# Redesigning a minibinder against a YCII-related domain-containing protein

The starting design was a 64-residue minibinder that laid two helices against its target, a YCII-related domain-containing protein.

Target sequence: MEPSGIIFAALDCDAAVIEDWNRWYDLEHTPPNVMLEGVMLSNRYVATPELHAARQTADGSPFGGGRASFITVYTLTGDPQIAFDDMSTLRERLIDTGRMAFPEDQKAVREGDCFQSVDAFVSSPTKLVPKDVPFVGHTGVVIRHRRGGDEESLARAARLVDLDFVHGVWSLTSRLREGLDMDMVFVEGDAAEAARTMRAVEPADGATEVLVDAPYDRINPMHYPWADSIRNSELPKTVAL

Starting binder: MSPDTRFWRRVQEHQYQYELQKAIQRLRFLERNGPDEDDEREIENLRDSIEYYTIMIEYIKEFR

Predicted starting complex, target first:
């Protein structure tokens, strides 16, 4: 089985329910999704206040204004659109049978998409091959959404593996939003510093529109030591619009 | 379920069983050896991890 793409979700919950929502996510939401045909694994990520501060977003982005504190990525094999549609159908069935029980007014989906793999790059010390990138151990990720720049944008993404904190880069293109590309940069250590260093050493050119450049820490399921830092910050306290 | 997906689910189950057994062994060690305050926090984290691995194994078995 070879990785073919991802399902990507950007999410928020009310500050008062951070632990409850994350427990629900890890114990009740993710498990049935990862059992679907064509889903290989999942990873969840969090942006603390410090990670939000290191983020760059285009005006009007759903990642702006302190939103999208949480990311879920499902790594896929086969056709990403089939897995995305199957996951949507499963969600409807879980709701209809009362198995999607978290209050809707305390959580929000900021973005949902599926992306097709375009290329992958590994650092030379890992001794991995490009298809191994989605399985590499990491403490964080830098998520980039971009339009334009094509071959030059891929070349810049490829060079990021020369940074000693980068284990691999996975470059993908949206199946739902034509011309939208994504880089997942798998990092070790301080993800905020990783994002700043990446922007300094491989700045986007004038042909590339950068919509999102956002560092995240990987979530260890059931362990939320960052919850108080988010709750006690200037980030939005509710998902209500 | 395709044969490749069935094999992948076996791999996932073995990995979760390994992590579950490690967590149980560490928990039992801490409980037997009179845990301090830092150990009590580790015990709580281990119980949460044990719950997670147990649920994942149950899902894998349900969908096998």

The binder's first helix sat along the target loop around Glu37. There, binder Trp8, Arg9 and Gln12 hydrogen-bonded to the target backbone between Val34 and Met40. The second helix covered a largely hydrophobic patch of target Leu27, Pro31, Pro32 and Met35, and reached target Arg23 and the loop from Pro221 to His223.

All structures and binding changes here came from computer modelling of the interface, and none was measured. Each trial modified the incumbent, the best design up to that point.

## Trial 1: Asp4 to Glu, Thr5 to Met, His14 to Arg

Three changes were made in the first helix. Binder Asp4 had rested on target Met1, Thr5 had touched and hydrogen-bonded to target Glu37, and His14 had no lasting contact. The modelled complex bearing Glu4, Met5 and Arg14 was likely tighter than the starting one, and this variant became the incumbent.

Glu4 stayed on target Met1, Met5 lay against both target Met1 and Glu37, and Arg14 found no steady partner. Binder Arg9 lost its hydrogen bond to the target Met35 backbone. Methionine's longer nonpolar reach may have outweighed the lost hydrogen bonds, although the three changes were not separated.

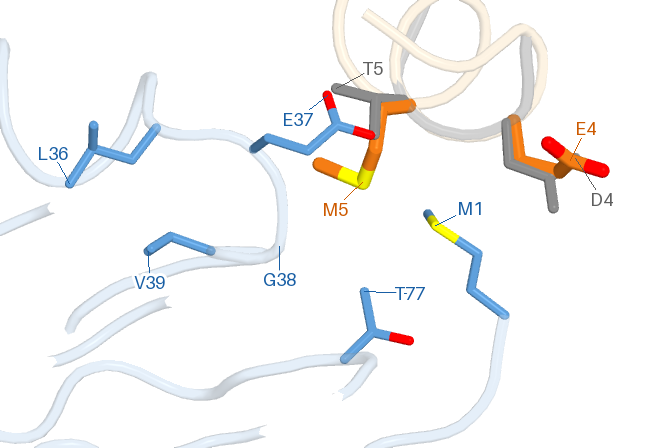
Binder Thr5 to Met and Asp4 to Glu near target Met1 and Glu37, with old side chains gray, new ones orange and target residues blue. The close-ups each come from a single predicted structure, whose polar contacts are dashed; the text follows the consensus of the predictions, so the two can differ.

## Trial 2: Met1 to Asn, Met5 to Val, Tyr52 to Val

The binder's own Met1 had grazed target Glu37, Met5 had spanned target Met1 and Glu37, and Tyr52 had nestled among target Asp26, Leu27, Pro221 and Met222. The computed call for Asn1, Val5 and Val52 was that binding fell sharply, so the incumbent stayed.

The variant could not be placed reliably on the target. Valine is shorter than methionine or tyrosine and less suited to a helix, so either valine could have undermined the packing.

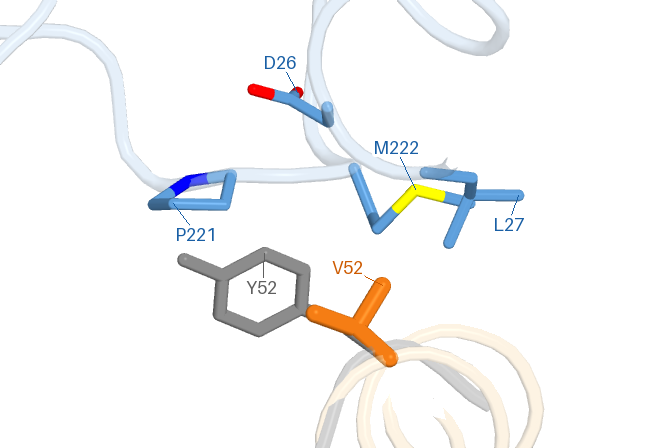
Binder Tyr52 to Val, overlaid on the earlier design's pose, with target Asp26, Leu27, Pro221 and Met222.

## Trial 3: Ser2 to Arg

Binder Ser2, just ahead of the first helix, had hydrogen-bonded to target Glu37 through both backbone and side chain. Introduced here, arginine was predicted to be neutral for binding, and it was not kept.

Arg2 retained the backbone bond and formed a salt bridge with the same glutamate. Competition from water may have left that charge pair worth no more than serine's hydrogen bond.

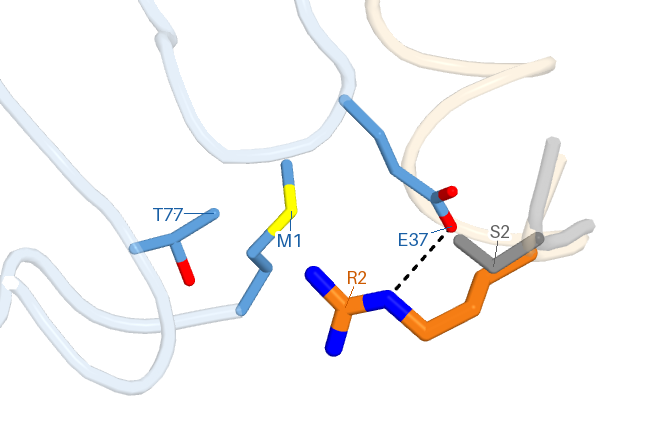
Binder Ser2 to Arg with target Met1, Glu37 and Thr77.

## Trial 4: Arg9 to Ser

From the first helix, binder Arg9 had hydrogen-bonded to the backbone of target Val34, Leu36 and Val39 while lying against Met35. Against the incumbent, serine was predicted to leave a far poorer binder, and it was dropped.

No dependable bound arrangement emerged. Arginine can donate hydrogen bonds to several backbone carbonyls at once, and serine was probably much too short to hold the loop that way.

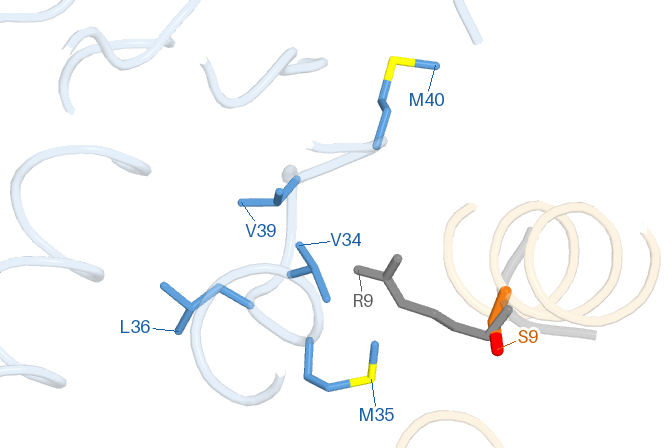
Binder Arg9 to Ser with target Val34, Met35, Leu36 and Val39.

## Trial 5: Met5 to Ala

Binder Met5, which had covered target Met1 and Glu37, was changed alone. The binder bearing alanine was expected to engage the target much less tightly than the incumbent, so methionine remained.

Ala5 still touched target Glu37 but no longer reached target Met1. This suggested that side-chain length mattered here, and supported a role for Met5 in the first trial's gain.

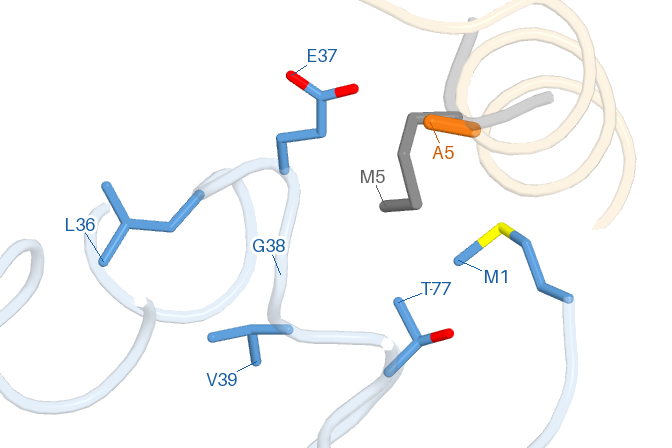
Binder Met5 to Ala with target Met1, Glu37 and Gly38.

## Trial 6: Phe63 to Ile

Binder Phe63, at the end of the second helix, had leaned on target Met35. With isoleucine, the modelled complex was likely no different in strength from the incumbent's, and Phe63 was retained.

Ile63 met the same methionine, so that contact apparently did not require an aromatic ring.

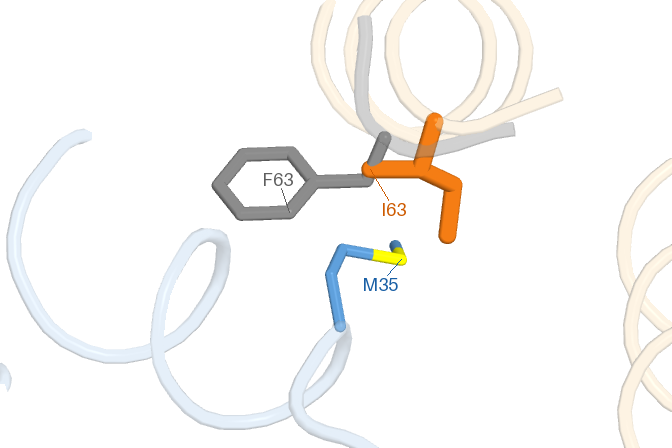
Binder Phe63 to Ile beside target Met35.

## Trial 7: Ile55 to Val

Binder Ile55, in the second helix, had sat against target Leu27. The computed call for valine was that binding went up, and Val55 joined the incumbent.

Val55 touched target Pro31 as well as Leu27. Trimming one carbon may have let the helix settle more snugly onto this hydrophobic patch.

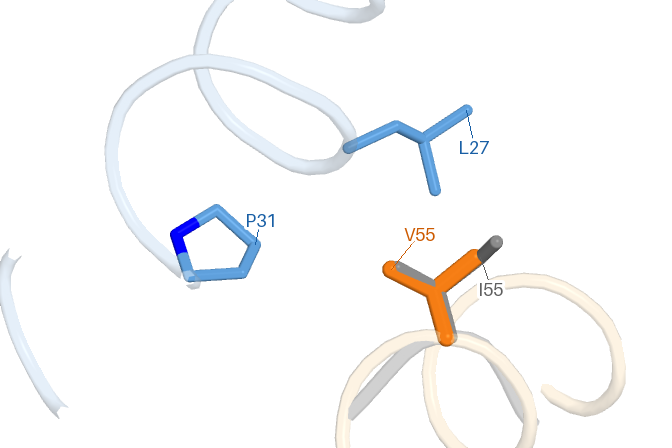
Binder Ile55 to Val with target Leu27 and Pro31.

## Trial 8: Glu4 to Trp, Arg9 to Leu, Phe63 to Ile

Binder Glu4 had touched target Met1, Arg9 had bonded to the target backbone, and both Arg9 and Phe63 had lain on target Met35. Introduced together, Trp4, Leu9 and Ile63 were a large predicted setback for binding and were discarded.

The binder shifted. Trp4 stayed on target Met1, but Leu9 and Ile63 only brushed Met35. Binder Met5 and Trp8 came off target Met1, and Gln12 lost its bond to the target Met40 backbone. Leu9, whose side chain cannot hydrogen-bond, was the likeliest cause given the earlier serine result, though Trp4 was never tested alone.

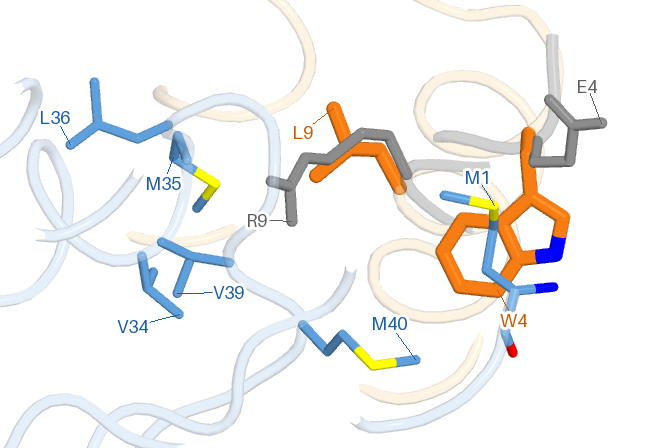
Binder Arg9 to Leu and Glu4 to Trp with target Met1, Val34, Met35, Leu36 and Val39.

## Trial 9: Glu37 to Ala

The binder's own Glu37, in the second helix, had made no persistent contact with the target. Against the incumbent, alanine was predicted to leave binding essentially unchanged, and it was not adopted.

Ala37 also lay away from the interface, which probably explained the indifference.

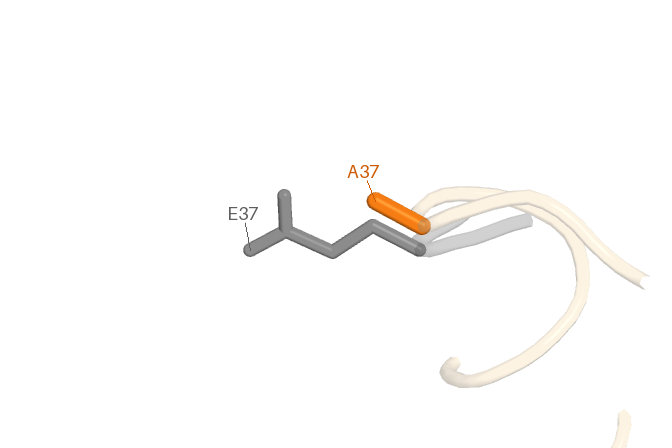
Binder Glu37 to Ala, with no target residue near enough to draw.

## Trial 10: Asp48 to Ala, Met56 to Gln, Ile60 to Gln

Along the second helix, binder Asp48 had formed a salt bridge with target Arg23, while Met56 and Ile60 had covered target Pro31 and Met35, respectively. The binder bearing Ala48, Gln56 and Gln60 was computed to engage the target far less tightly than the incumbent, which stood.

Ala48 only skimmed target Met222 and His223, as Gln56 did target Asp26 and Pro31, while Gln60 stayed on Met35. Binder Met5 picked up target Gly38, but Val55 left target Pro31 and Tyr59 left target Met35. Polar amides plausibly suited the hydrophobic patch poorly, though the lost salt bridge may also have contributed.

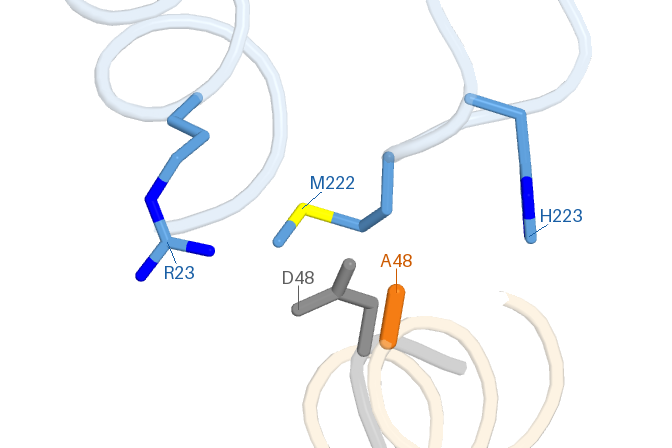
Binder Asp48 to Ala with target Arg23, Met222 and His223.

## Trial 11: Trp8 to Tyr

Binder Trp8 had pressed against target Met1, Met40 and Phe135 and hydrogen-bonded to the Met40 backbone. The predicted complex with tyrosine was likely about as tight as the incumbent's, so Trp8 stayed.

Tyr8 preserved all of this except the Phe135 contact. Elsewhere, binder Phe63 gained target Leu90, and Ser2 lost a hydrogen bond to target Glu37. A smaller aromatic residue seemed an adequate substitute.

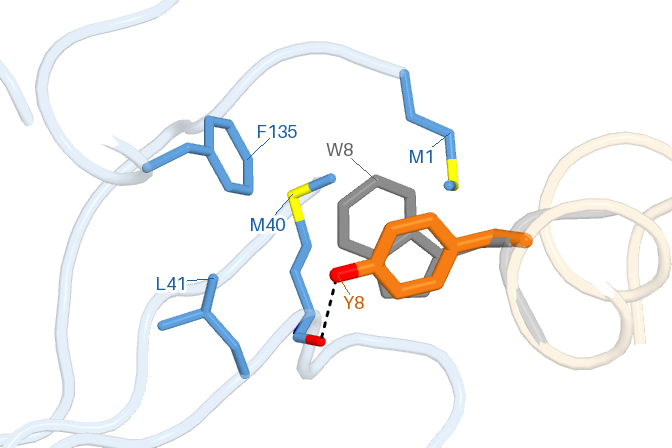
Binder Trp8 to Tyr with target Met1, Met40 and Phe135.

## Trial 12: Met56 to Glu

Binder Met56, which had rested on target Pro31, was changed by itself. The computed call for glutamate was that binding dropped steeply, and the change was rejected.

Modelling gave no trustworthy placement for this variant. Burying a charge against proline's nonpolar ring, near the acidic target Asp26, was probably costly, in keeping with the earlier loss involving Gln56.

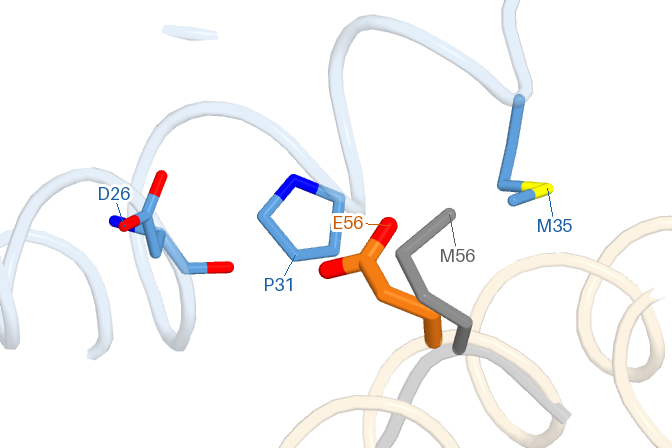
Binder Met56 to Glu, overlaid on the earlier design's pose, with target Asp26, Pro31 and Met35.

## Trial 13: Asp48 to Leu, Ser49 to Asp

Binder Asp48 had paired with target Arg23, and Ser49 had hydrogen-bonded to target His223. Introduced into this binder, Leu48 and Asp49 were a predicted improvement for binding, and both were carried forward.

Leu48 traded the salt bridge for packing against target Met222 and His223, while Asp49 kept a hydrogen bond to that histidine. Binder Phe63 gained target Leu90, Val55 lost target Pro31, and Tyr59 lost a hydrogen bond to target Arg99. Nonpolar cover on the loop, a stronger acceptor for the histidine, or both could have produced the gain.

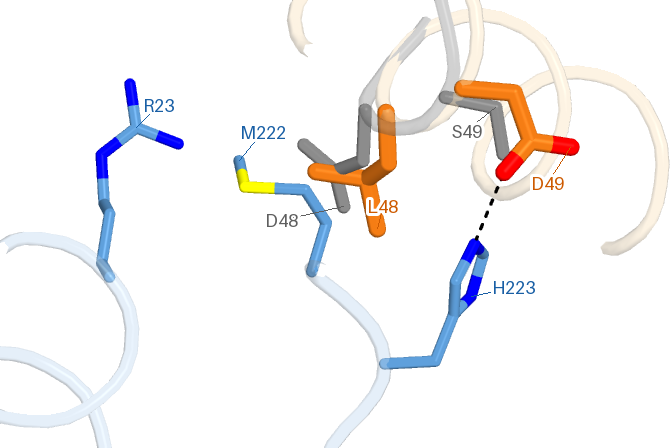
Binder Asp48 to Leu and Ser49 to Asp with target Arg23, Met222 and His223.

## Trial 14: Glu4 to Asp, Leu48 to Met, Ile60 to Val

Binder Glu4 had contacted target Met1, Leu48 had covered target Met222 and His223, and Ile60 had met target Met35. Against the incumbent, Asp4, Met48 and Val60 were predicted to leave an equivalent binder, and none was kept.

Asp4 and Val60 held the same partners, while Met48 retained only Met222. Binder Arg9 regained its bond to the target Met35 backbone, and Val55 returned to target Pro31. Each swap preserved side-chain character, which may explain the tolerance.

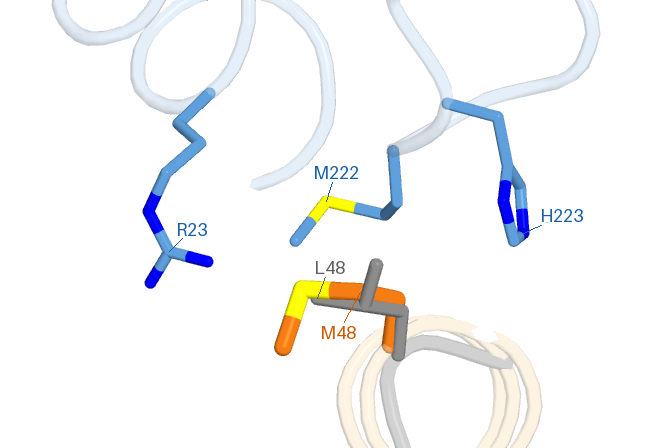
Binder Leu48 to Met with target Arg23, Met222 and His223.

## Trial 15: Trp8 to Met

Binder Trp8 had combined packing against target Met1, Met40 and Phe135 with a bond to the Met40 backbone. The binder bearing methionine was expected to engage the target about as tightly as the incumbent, and did not replace it.

Met8 touched target Met1 and Met40 but lost Phe135 and the hydrogen bond. Together with the tyrosine result, this suggested that packing against the target methionines was the position's main contribution.

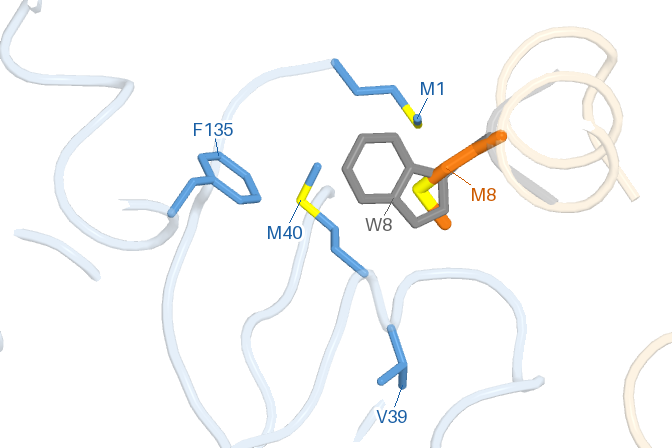
Binder Trp8 to Met with target Met1, Met40 and Phe135.

## Trial 16: Glu4 to Arg

This change reversed the charge of binder Glu4, which had lain against target Met1. The modelled complex with arginine was likely no tighter or looser than the incumbent's, and Glu4 remained.

Arg4 touched the same methionine, presumably through its carbon chain, leaving charge with little role.

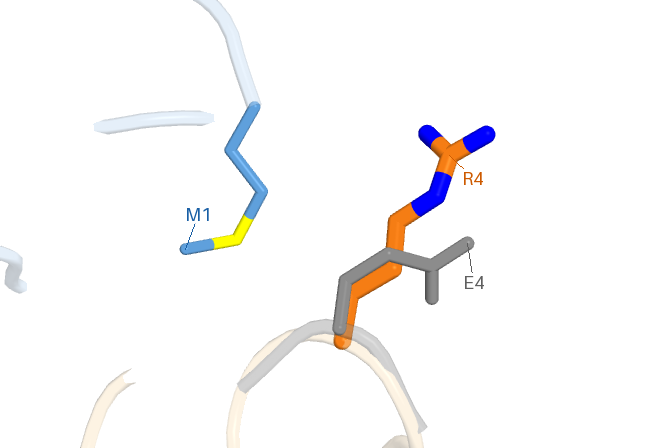
Binder Glu4 to Arg beside target Met1.

## Trial 17: Ser2 to Phe, Asp49 to Glu

Binder Ser2 and Asp49 had hydrogen-bonded to target Glu37 and His223, respectively. The computed call for Phe2 with Glu49 was that binding went far down, and the incumbent held.

Phe2 lay on target Glu37 and bonded to it through the binder backbone, while Glu49 both touched and hydrogen-bonded to target His223. Binder Tyr52 gained target Leu27 and Val55 gained Pro31, but Leu48 lost target His223 and Phe63 lost Pro32. The longer glutamate may have crowded Leu48, but these mixed contacts did not explain so large a loss.

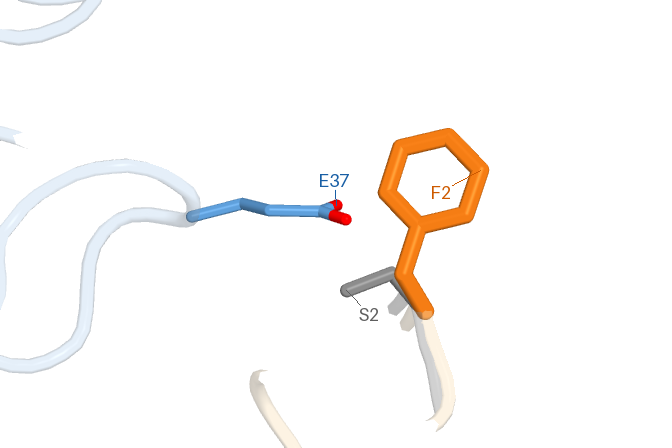
Binder Ser2 to Phe beside target Glu37.

## The best design and what the target wants

The best design came from trial 13 and was predicted to bind far better than the start. It carried Asp4 to Glu, Thr5 to Met, His14 to Arg, Asp48 to Leu, Ser49 to Asp and Ile55 to Val.

Final binder: MSPEMRFWRRVQERQYQYELQKAIQRLRFLERNGPDEDDEREIENLRLDIEYYTVMIEYIKEFR

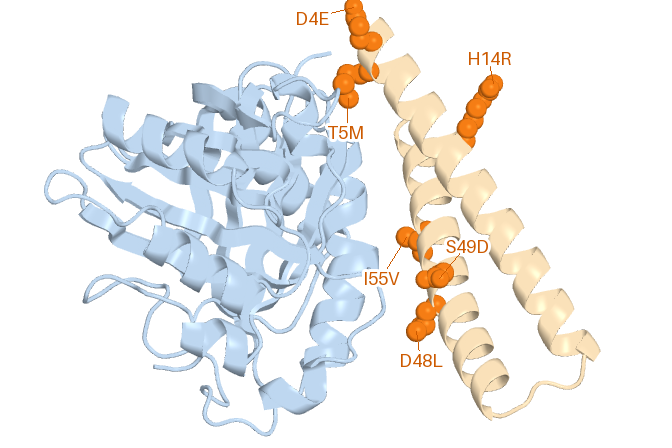
The whole final complex, with the target pale blue, the binder pale orange and side chains that differ from the start as orange spheres.

On the binder's first helix, the predictions favored arginine at position 9 to hold the target backbone, and methionine at 5 to reach target Met1. Position 8 accepted tryptophan, tyrosine or methionine, and position 4 tolerated either charge.

On the second helix, they favored nonpolar cover for target Leu27, Pro31 and Met35: a compact valine at binder position 55, methionine at 56, and hydrophobic residues at 60 and 63. Binder Leu48 and Asp49 were favored as a pair against target Met222 and His223. Neighboring Tyr52 on the binder seemed worth preserving, though it was never changed alone.

The predictions argued most clearly against shortening binder Arg9 or Met5 and against placing an acid at 56. Combined changes also cautioned against glutamines over the hydrophobic patch and against Phe2 with Glu49, while a new salt bridge to target Glu37 brought no predicted gain.